# Designing a minibinder against a bacterial phosphatase-domain protein

A tyrosine on a strand, with hydrophobic side chains nearby, marks this site on the target, a tyrosine specific protein phosphatases domain-containing protein from Pseudomonadota.

Target sequence: MSISKVYFASRELAESLIGKPSIAVISITDPGTPEANLHANFEHVLRLAFYDAMPADEYLPAPMPGLFDYRMARQIATFVQDLHNSPNVVSMVVHCEYGVSRSAAVALFVEAYSGAPLISREFTGEANQWVVDQLSQLRPELDIDIPPANAAPERRATPRPT

Starting minibinder, 75 residues: MIDIYFRKLRNAKSFEEVAEILRELLDSIGKSKEFQQARVFIELLLDSISDSDEDYSLYANDLDHEFTVLESLMN

The two are predicted to dock like this:
């Protein structure tokens, strides 16, 4: 057993956490800015630098410096796969600057890959669609859905069941 | 009130007391968007302290900082 819970968070929150080996971190920062100052006791850290951006070309997306790309998608997938196949139980924290767009997109991927619950999933509606699209292309068998961006907090994702 | 929980946290003498107070706080704030970051922080803090072998007194200053961060997330 492996990834047991998934979180998405701001950089400030992630930098304030007391580190533990059972908490893995995917740390997303803007290109050219300092790495997040994470606690020393985090042992499983993947660091990526990409903008909260979409391709500029409305006809055909093209690579740009700092745009999320296929190589970063593979880094995420490999990191997540290695942890999920690990015998140790870990919680996954994905952070970006504001904990809204980039981290939500990657957290949705981690949820889809691992089957682990994504805490505050109802608040992932502003996830970066390009990041989700790239991860979906890498793993087309995964069904990664971004919930509606305007989902009200009072809205419960608890269908009256069957 | 929320300020009662932070008074209790700062007076706590053990990881077990801190964990109990944090769980009560977590129950009291629900799942609103307003407290989404606070909920994440509390759950991760609980994970971080759950299996600590260290003396509580060695962590007390770090925890006081964590409580201050949490308090700011809830304002």
């Amino acid at each position: 057993m492996s990834i047991s819970k998934v979180y998405f968070a701001s950089r400030e929150l992630a930098e304030s956490l007391i580190g533990k080996p059972s908490i893995a971190v995917i740390s997303i920062t803007d290109p050219g800015t300092p790495e997040a100052n994470l606690h020393a006791n985090f042992e499983h850290v993947l660091r990526l630098a990409f903008y909260d951006a979409m391709p500029a070309d409305e006809y055909l997306p093209a690579p740009m410096p700092g745009l999320f790309d296929y190589r970063m998608a593979r880094q995420i997938a490999t990191f997540v796969q290695d942890l999920h196949n690990s015998p140790n139980v870990v919680s996954m924290v994905v952070h970006c600057e504001y904990g809204v767009s980039r981290s939500a997109a990657v957290a949705l991927f981690v949820e889809a890959y691992s089957g682990a619950p994504l805490i505050s999933r109802e608040f992932t509606g502003e996830a970066n669609q390009w990041v989700v699209d790239q991860l979906s292309q890498l793993r087309p068998e995964l069904d990664i859905d971004i919930p509606p961006a305007n989902a009200a907090p009072e809205r419960r994702a608890t269908p009256r069941p069957t | 009130m929320i300020d009662i929980y932070f008074r209790k946290l700062r007076n706590a003498k053990s990881f077990e007391e801190v964990a109990e107070i944090l769980r009560e706080l977590l129950d009291s704030i629900g799942k609103s968007k307003e407290f989404q970051q606070a909920r994440v922080f509390i759950e991760l803090l609980l994970d971080s302290i759950s299996d600590s072998d260290e003396d509580y007194s060695l962590y007390a200053n770090d925890l006081d900082h964590e409580f201050t961060v949490l308090e700011s997330l809830m304002n």

All structures and outcomes here are computed rather than measured. Each candidate makes one swap in the template, the best binder so far.

## 1. L44F

Problem: Would replacing the template with the L44F candidate improve binding?

Solution: No, the prediction is a lateral change, so the template stays. On binder helix 3, L44 rests against target Y7, L17 and V93. Phenylalanine keeps these partners and reaches target I23, but binder E43 loses touch with target Y7. Despite further gains at target I18 and K20, there is no net advantage.

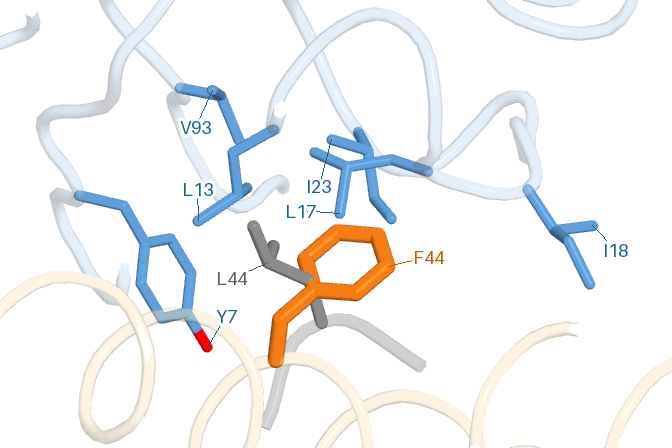
L44F is shown with the old side chain in gray, the new one in orange, and target residues including Y7, L17, I23 and V93 in blue. Throughout, dashed lines are the polar contacts of just the one model drawn; the discussion ignores those that don't recur across predictions.

## 2. Q36Y

Problem: What is the effect of Q36Y on binding?

Solution: Neutral, as modelled, and the swap is set aside. Q36, on binder helix 3, lies against target S120 and F123. Tyrosine also touches target F8 and hydrogen-bonds to the backbone of target G99. The contacts do not explain why these additions bring no benefit.

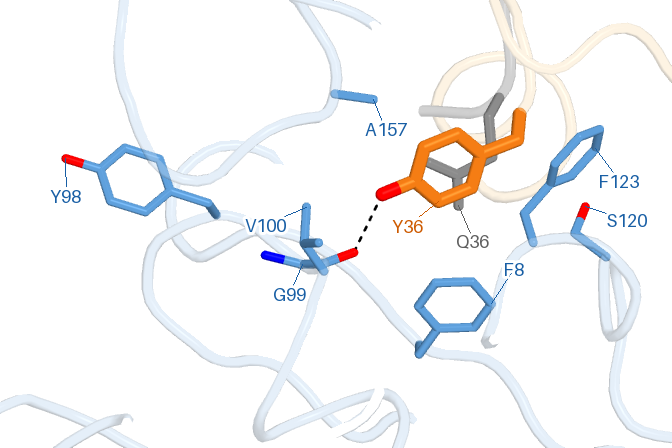
Q36Y appears with target F8, G99, S120 and F123.

## 3. K33L

Problem: Is K33L likely to hurt the interaction?

Solution: No, the interaction is expected to stay about the same, and the template keeps lysine. Either side chain at this binder loop position leans on target F123, suggesting that the contact depends on the carbon chain more than on charge.

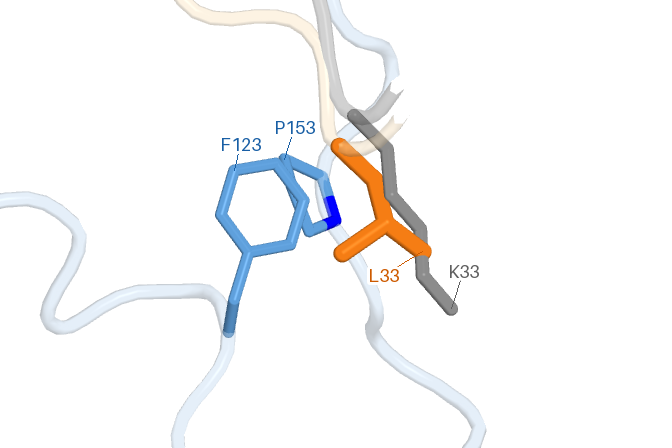
K33L is drawn with target F123 and P153.

## 4. Q37E

Problem: Which label fits Q37E: beneficial, detrimental or neutral?

Solution: Beneficial, by prediction, and this candidate becomes the template. Q37, on binder helix 3, touches target L13. Glutamate keeps that contact and hydrogen-bonds to both the backbone and side chain of target S10. A carboxylate is a good acceptor for an amide and a hydroxyl, which probably outweighs the lost contact between binder V69 and target S16.

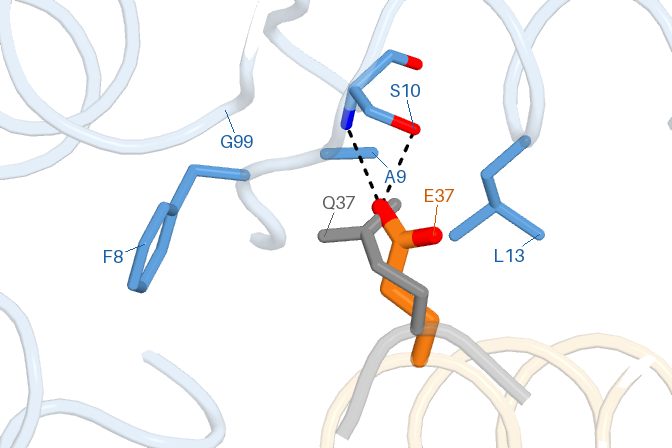
Q37E is shown with target A9, S10 and L13.

## 5. E43K

Problem: Does E43K make the association less stable?

Solution: No, computed stability is about the same, so E43 stays. In the template, this helix 3 glutamate forms a salt bridge with target K5 and rests on target Y7. Lysine keeps only the ring contact. Since even a charge reversal is tolerated, the bridge seems to contribute little.

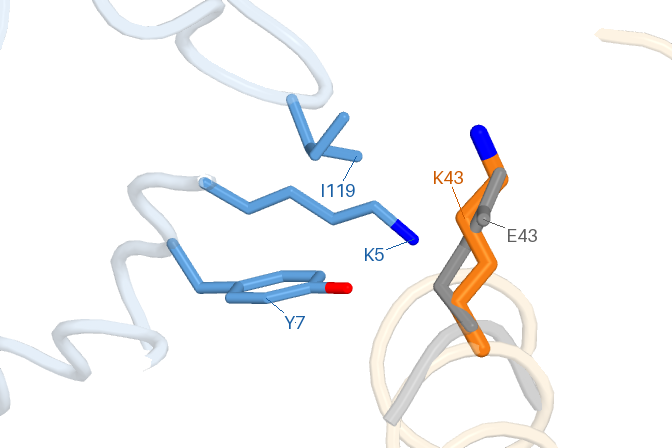
E43K appears with target K5, Y7 and I119.

## 6. E37N

Problem: Would the E37N candidate improve on the template?

Solution: No, it is a predicted setback, and E37 stays. Asparagine still touches target L13 but loses the hydrogen bonds to target S10. With glutamine also lacking them, the position appears to favor a carboxylate, perhaps helped by glutamate's reach.

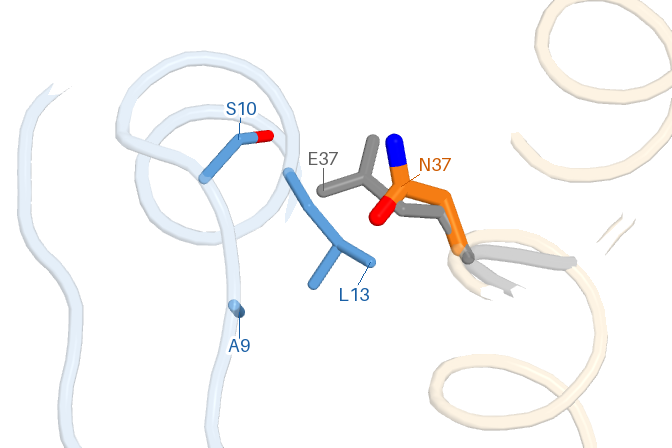
E37N is drawn with target A9, S10 and L13.

## 7. S28L

Problem: What does S28L do to binding?

Solution: Neutral is the prediction, and the template is unchanged. Neither serine nor leucine at this position on binder helix 2 makes lasting contact with the target, which probably explains the indifference.

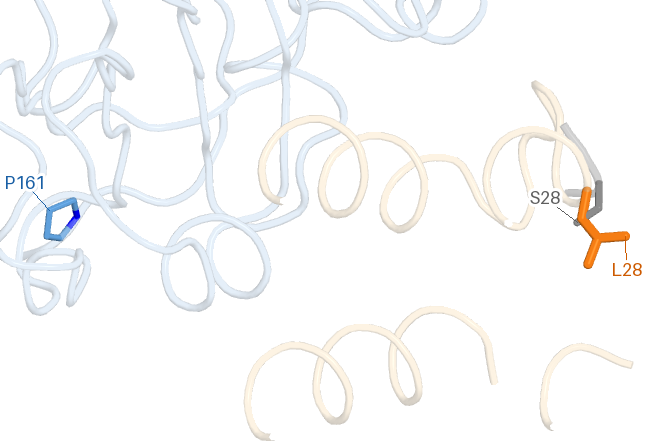
S28L is shown with target P161.

## 8. D47E

Problem: Could you say whether D47E is likely to hurt the interaction?

Solution: It is actually predicted to help, and the swap joins Q37E in the template. On binder helix 3, D47 forms a salt bridge with target K5 and hydrogen-bonds to target Y7 and S91. Glutamate keeps the hydrogen bonds, gives up the bridge and bonds to target K20 through its own backbone. Its extra length may let it meet the hydroxyls more comfortably, though the contacts do not settle the reason.

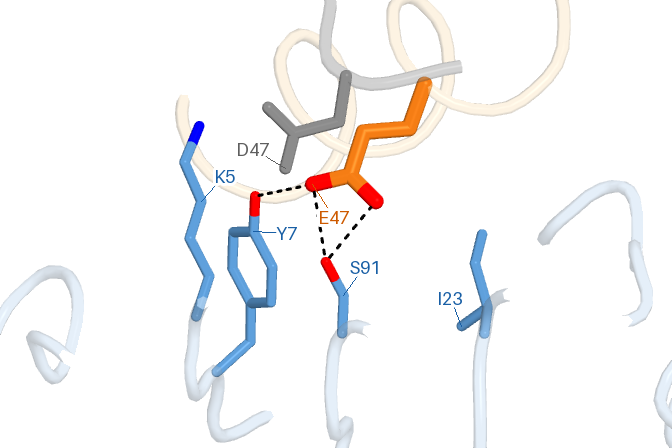
D47E appears with target K5, Y7 and S91.

## 9. F41W

Problem: Is F41W best labelled beneficial, detrimental or neutral?

Solution: Neutral, as computed, so F41 remains on binder helix 3. Both rings lie against target L13, S16 and L17. Tryptophan finds no new partner, and binder E66 loses contact with target I18. Phenylalanine seems large enough for this patch.

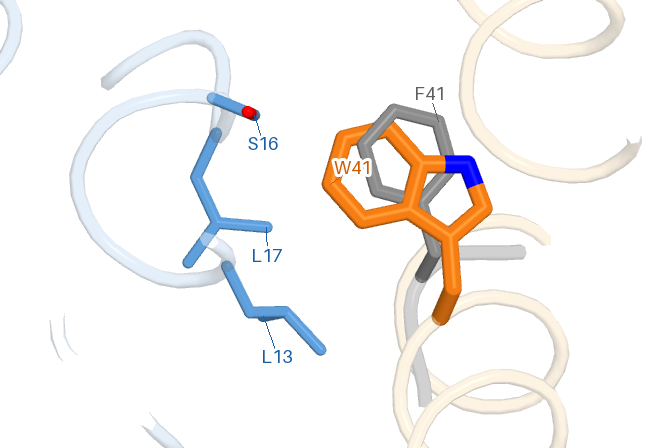
F41W is drawn with target L13, S16 and L17.

## 10. Q36R

Problem: Does Q36R destabilize the complex?

Solution: No, the modelled association becomes more stable, and Q36R enters the template. Arginine keeps glutamine's contacts with target S120 and F123, adds contact with target F8, and hydrogen-bonds to the target backbone at F8 and G99. Its guanidinium group is well suited to backbone carbonyls. Tyrosine reaches the same residues without benefit, so the difference may lie in the bond to target F8 or in the positive charge.

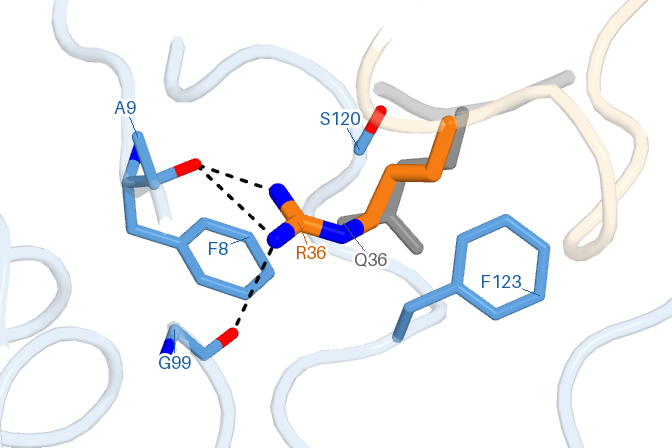
Q36R is shown with target F8, G99, S120 and F123.

## 11. E66F

Problem: Would trading the template for the E66F candidate improve binding?

Solution: No, the prediction is a setback, and E66 stays on binder helix 4. Both side chains touch target I18. The candidate even adds contact between binder F41 and target S16, and a bond from the binder's E47 backbone to target K20. The contacts leave the loss unexplained, although an exposed aromatic ring could be unfavorable.

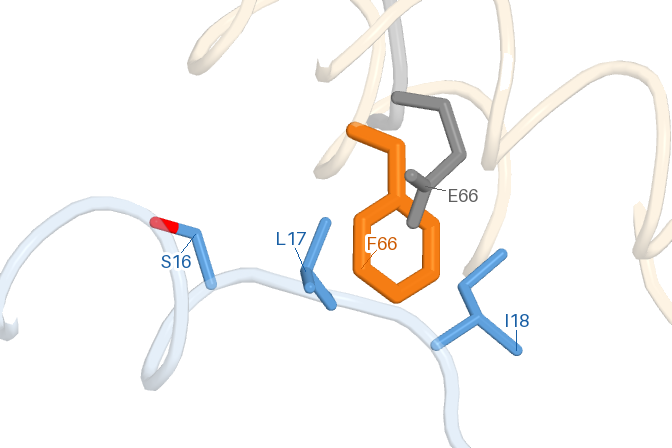
E66F appears with target S16, L17 and I18.

## 12. L44F

Problem: What is the effect of L44F on the current template's binding?

Solution: Negative, by prediction, so leucine stays. Binder L44 now reaches target I23 as well as Y7, L17 and V93, and phenylalanine adds no partner. Binder E47 loses its hydrogen bond to target Y7, while binder E43 gains one and binder D51 forms a salt bridge with target K20. The ring may disturb the binder's E47, which would explain why the same swap is neutral in the starting design, where that residue is aspartate.

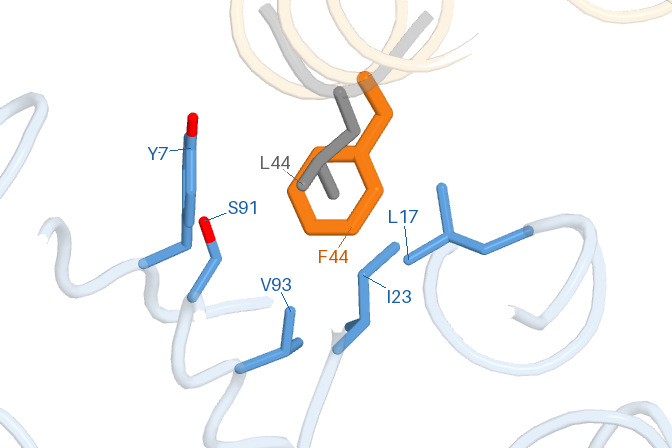
L44F is drawn with target Y7, L17, I23, S91 and V93.

## 13. E66Q

Problem: Is E66Q likely to harm the interaction?

Solution: No, the computed interaction is about the same, and the template keeps E66. Glutamine retains contact with target I18 and hydrogen-bonds to the backbone of target S16, a residue that binder F41 now touches too. Taken with E66F, this suggests that a flexible polar side chain suits the position, charged or not.

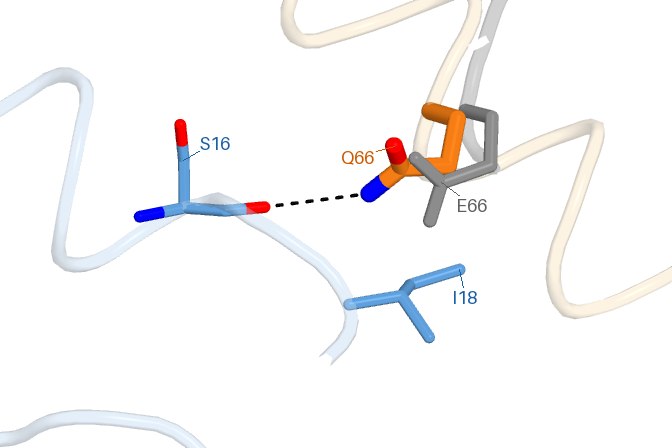
E66Q is shown with target S16 and I18.

## 14. R36V

Problem: Which describes R36V: beneficial, detrimental or neutral?

Solution: Detrimental, as modelled, so R36 stays. Valine keeps only target F123, losing contact with target F8 and S120 and the hydrogen bonds to the target backbone. It is short and has no side-chain donor, which probably accounts for the result. Gains elsewhere, at target S16, I18 and K20, do not compensate.

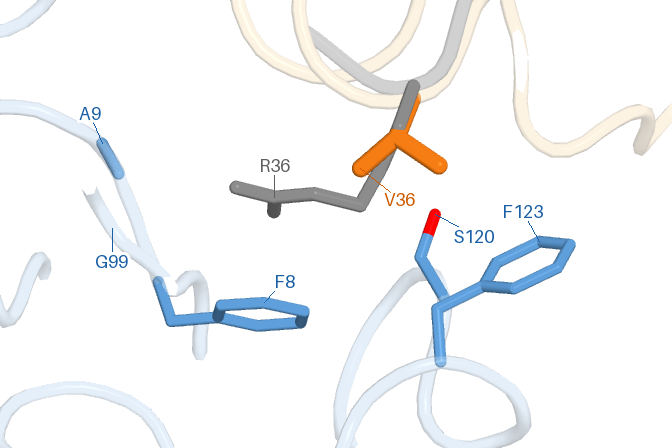
R36V appears with target F8, G99, S120 and F123.

## 15. V40M

Problem: Does V40M make the association less stable?

Solution: Yes, predicted stability falls, and the swap is dropped. V40, on binder helix 3, sits against target Y7 and L13. Methionine keeps target Y7 but trades L13 for F8, and a salt bridge gained between binder E47 and target K5 does not rescue it. The longer chain seems to fit this space less well.

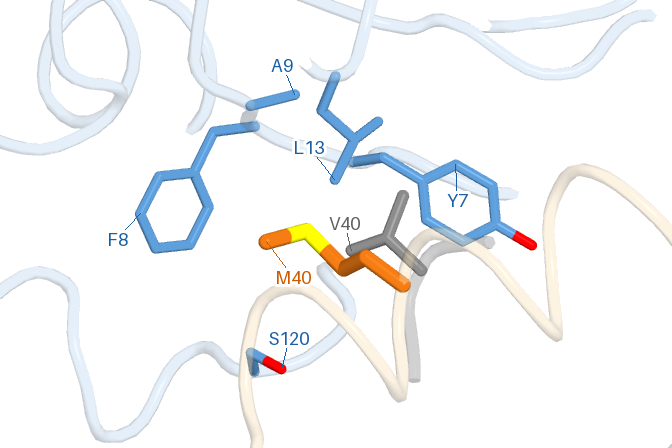
V40M is drawn with target Y7, F8 and L13.

## 16. V40F

Problem: Would the V40F candidate bind better than the template?

Solution: No, it is predicted to be a large setback, and V40 stays. Phenylalanine keeps target Y7 but leaves L13 for target F8, I119 and S120, and the binder shifts on the target. Binder F41 loses target L13 and binder E43 loses its bridge to target K5, although binder F41 and E47 gain other contacts. The rigid ring probably cannot fit without displacing the helix.

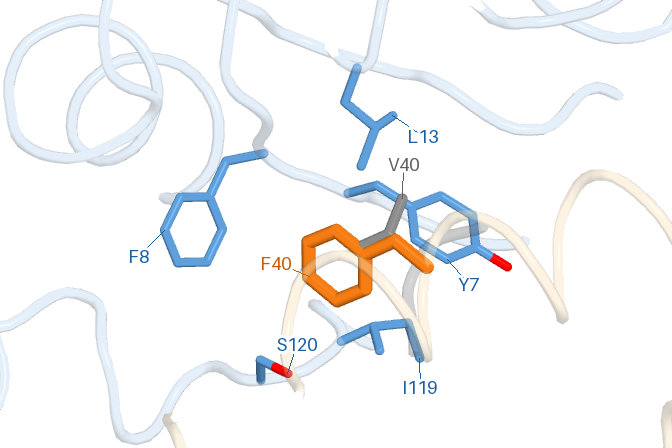
V40F is shown with target Y7, F8, L13, I119 and S120.

## What the target wants from a binder

The best design carries Q36R/Q37E/D47E. It is predicted to bind far better than the start, with a confidently modelled interface.

Final sequence: MIDIYFRKLRNAKSFEEVAEILRELLDSIGKSKEFREARVFIELLLESISDSDEDYSLYANDLDHEFTVLESLMN

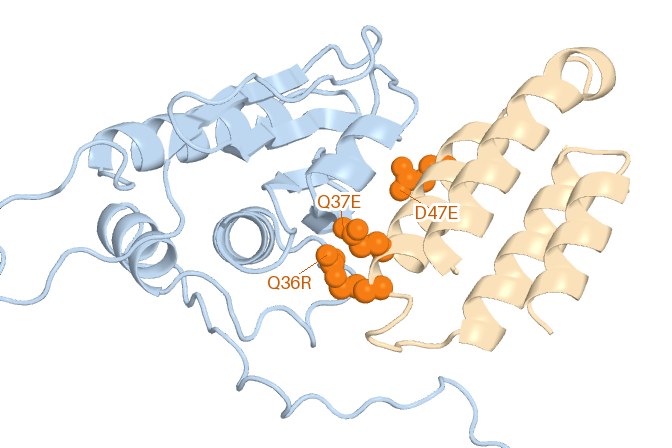
The whole final complex is shown with the target in pale blue, the binder in pale orange and the Q36R/Q37E/D47E side chains as orange spheres.

Binder helix 3 carries most of the interface. At its hydrophobic center, the predictions favor a compact valine at 40 against target Y7 and L13, a ring at 41 over target L13 and L17, and leucine at 44 among target Y7, L17, I23 and V93.

Around that center, they favor long polar side chains on the binder: arginine at 36 for the target backbone at F8 and G99, glutamate at 37 for target S10, and glutamate at 47 for target Y7 and S91. Binder positions 28, 33 and 43 tolerate the swaps tried, and 66 accepts glutamate or glutamine.

The predictions argue against shortening binder positions 36 or 37, placing phenylalanine at 44 or 66 in this design and, above all, adding bulk at 40.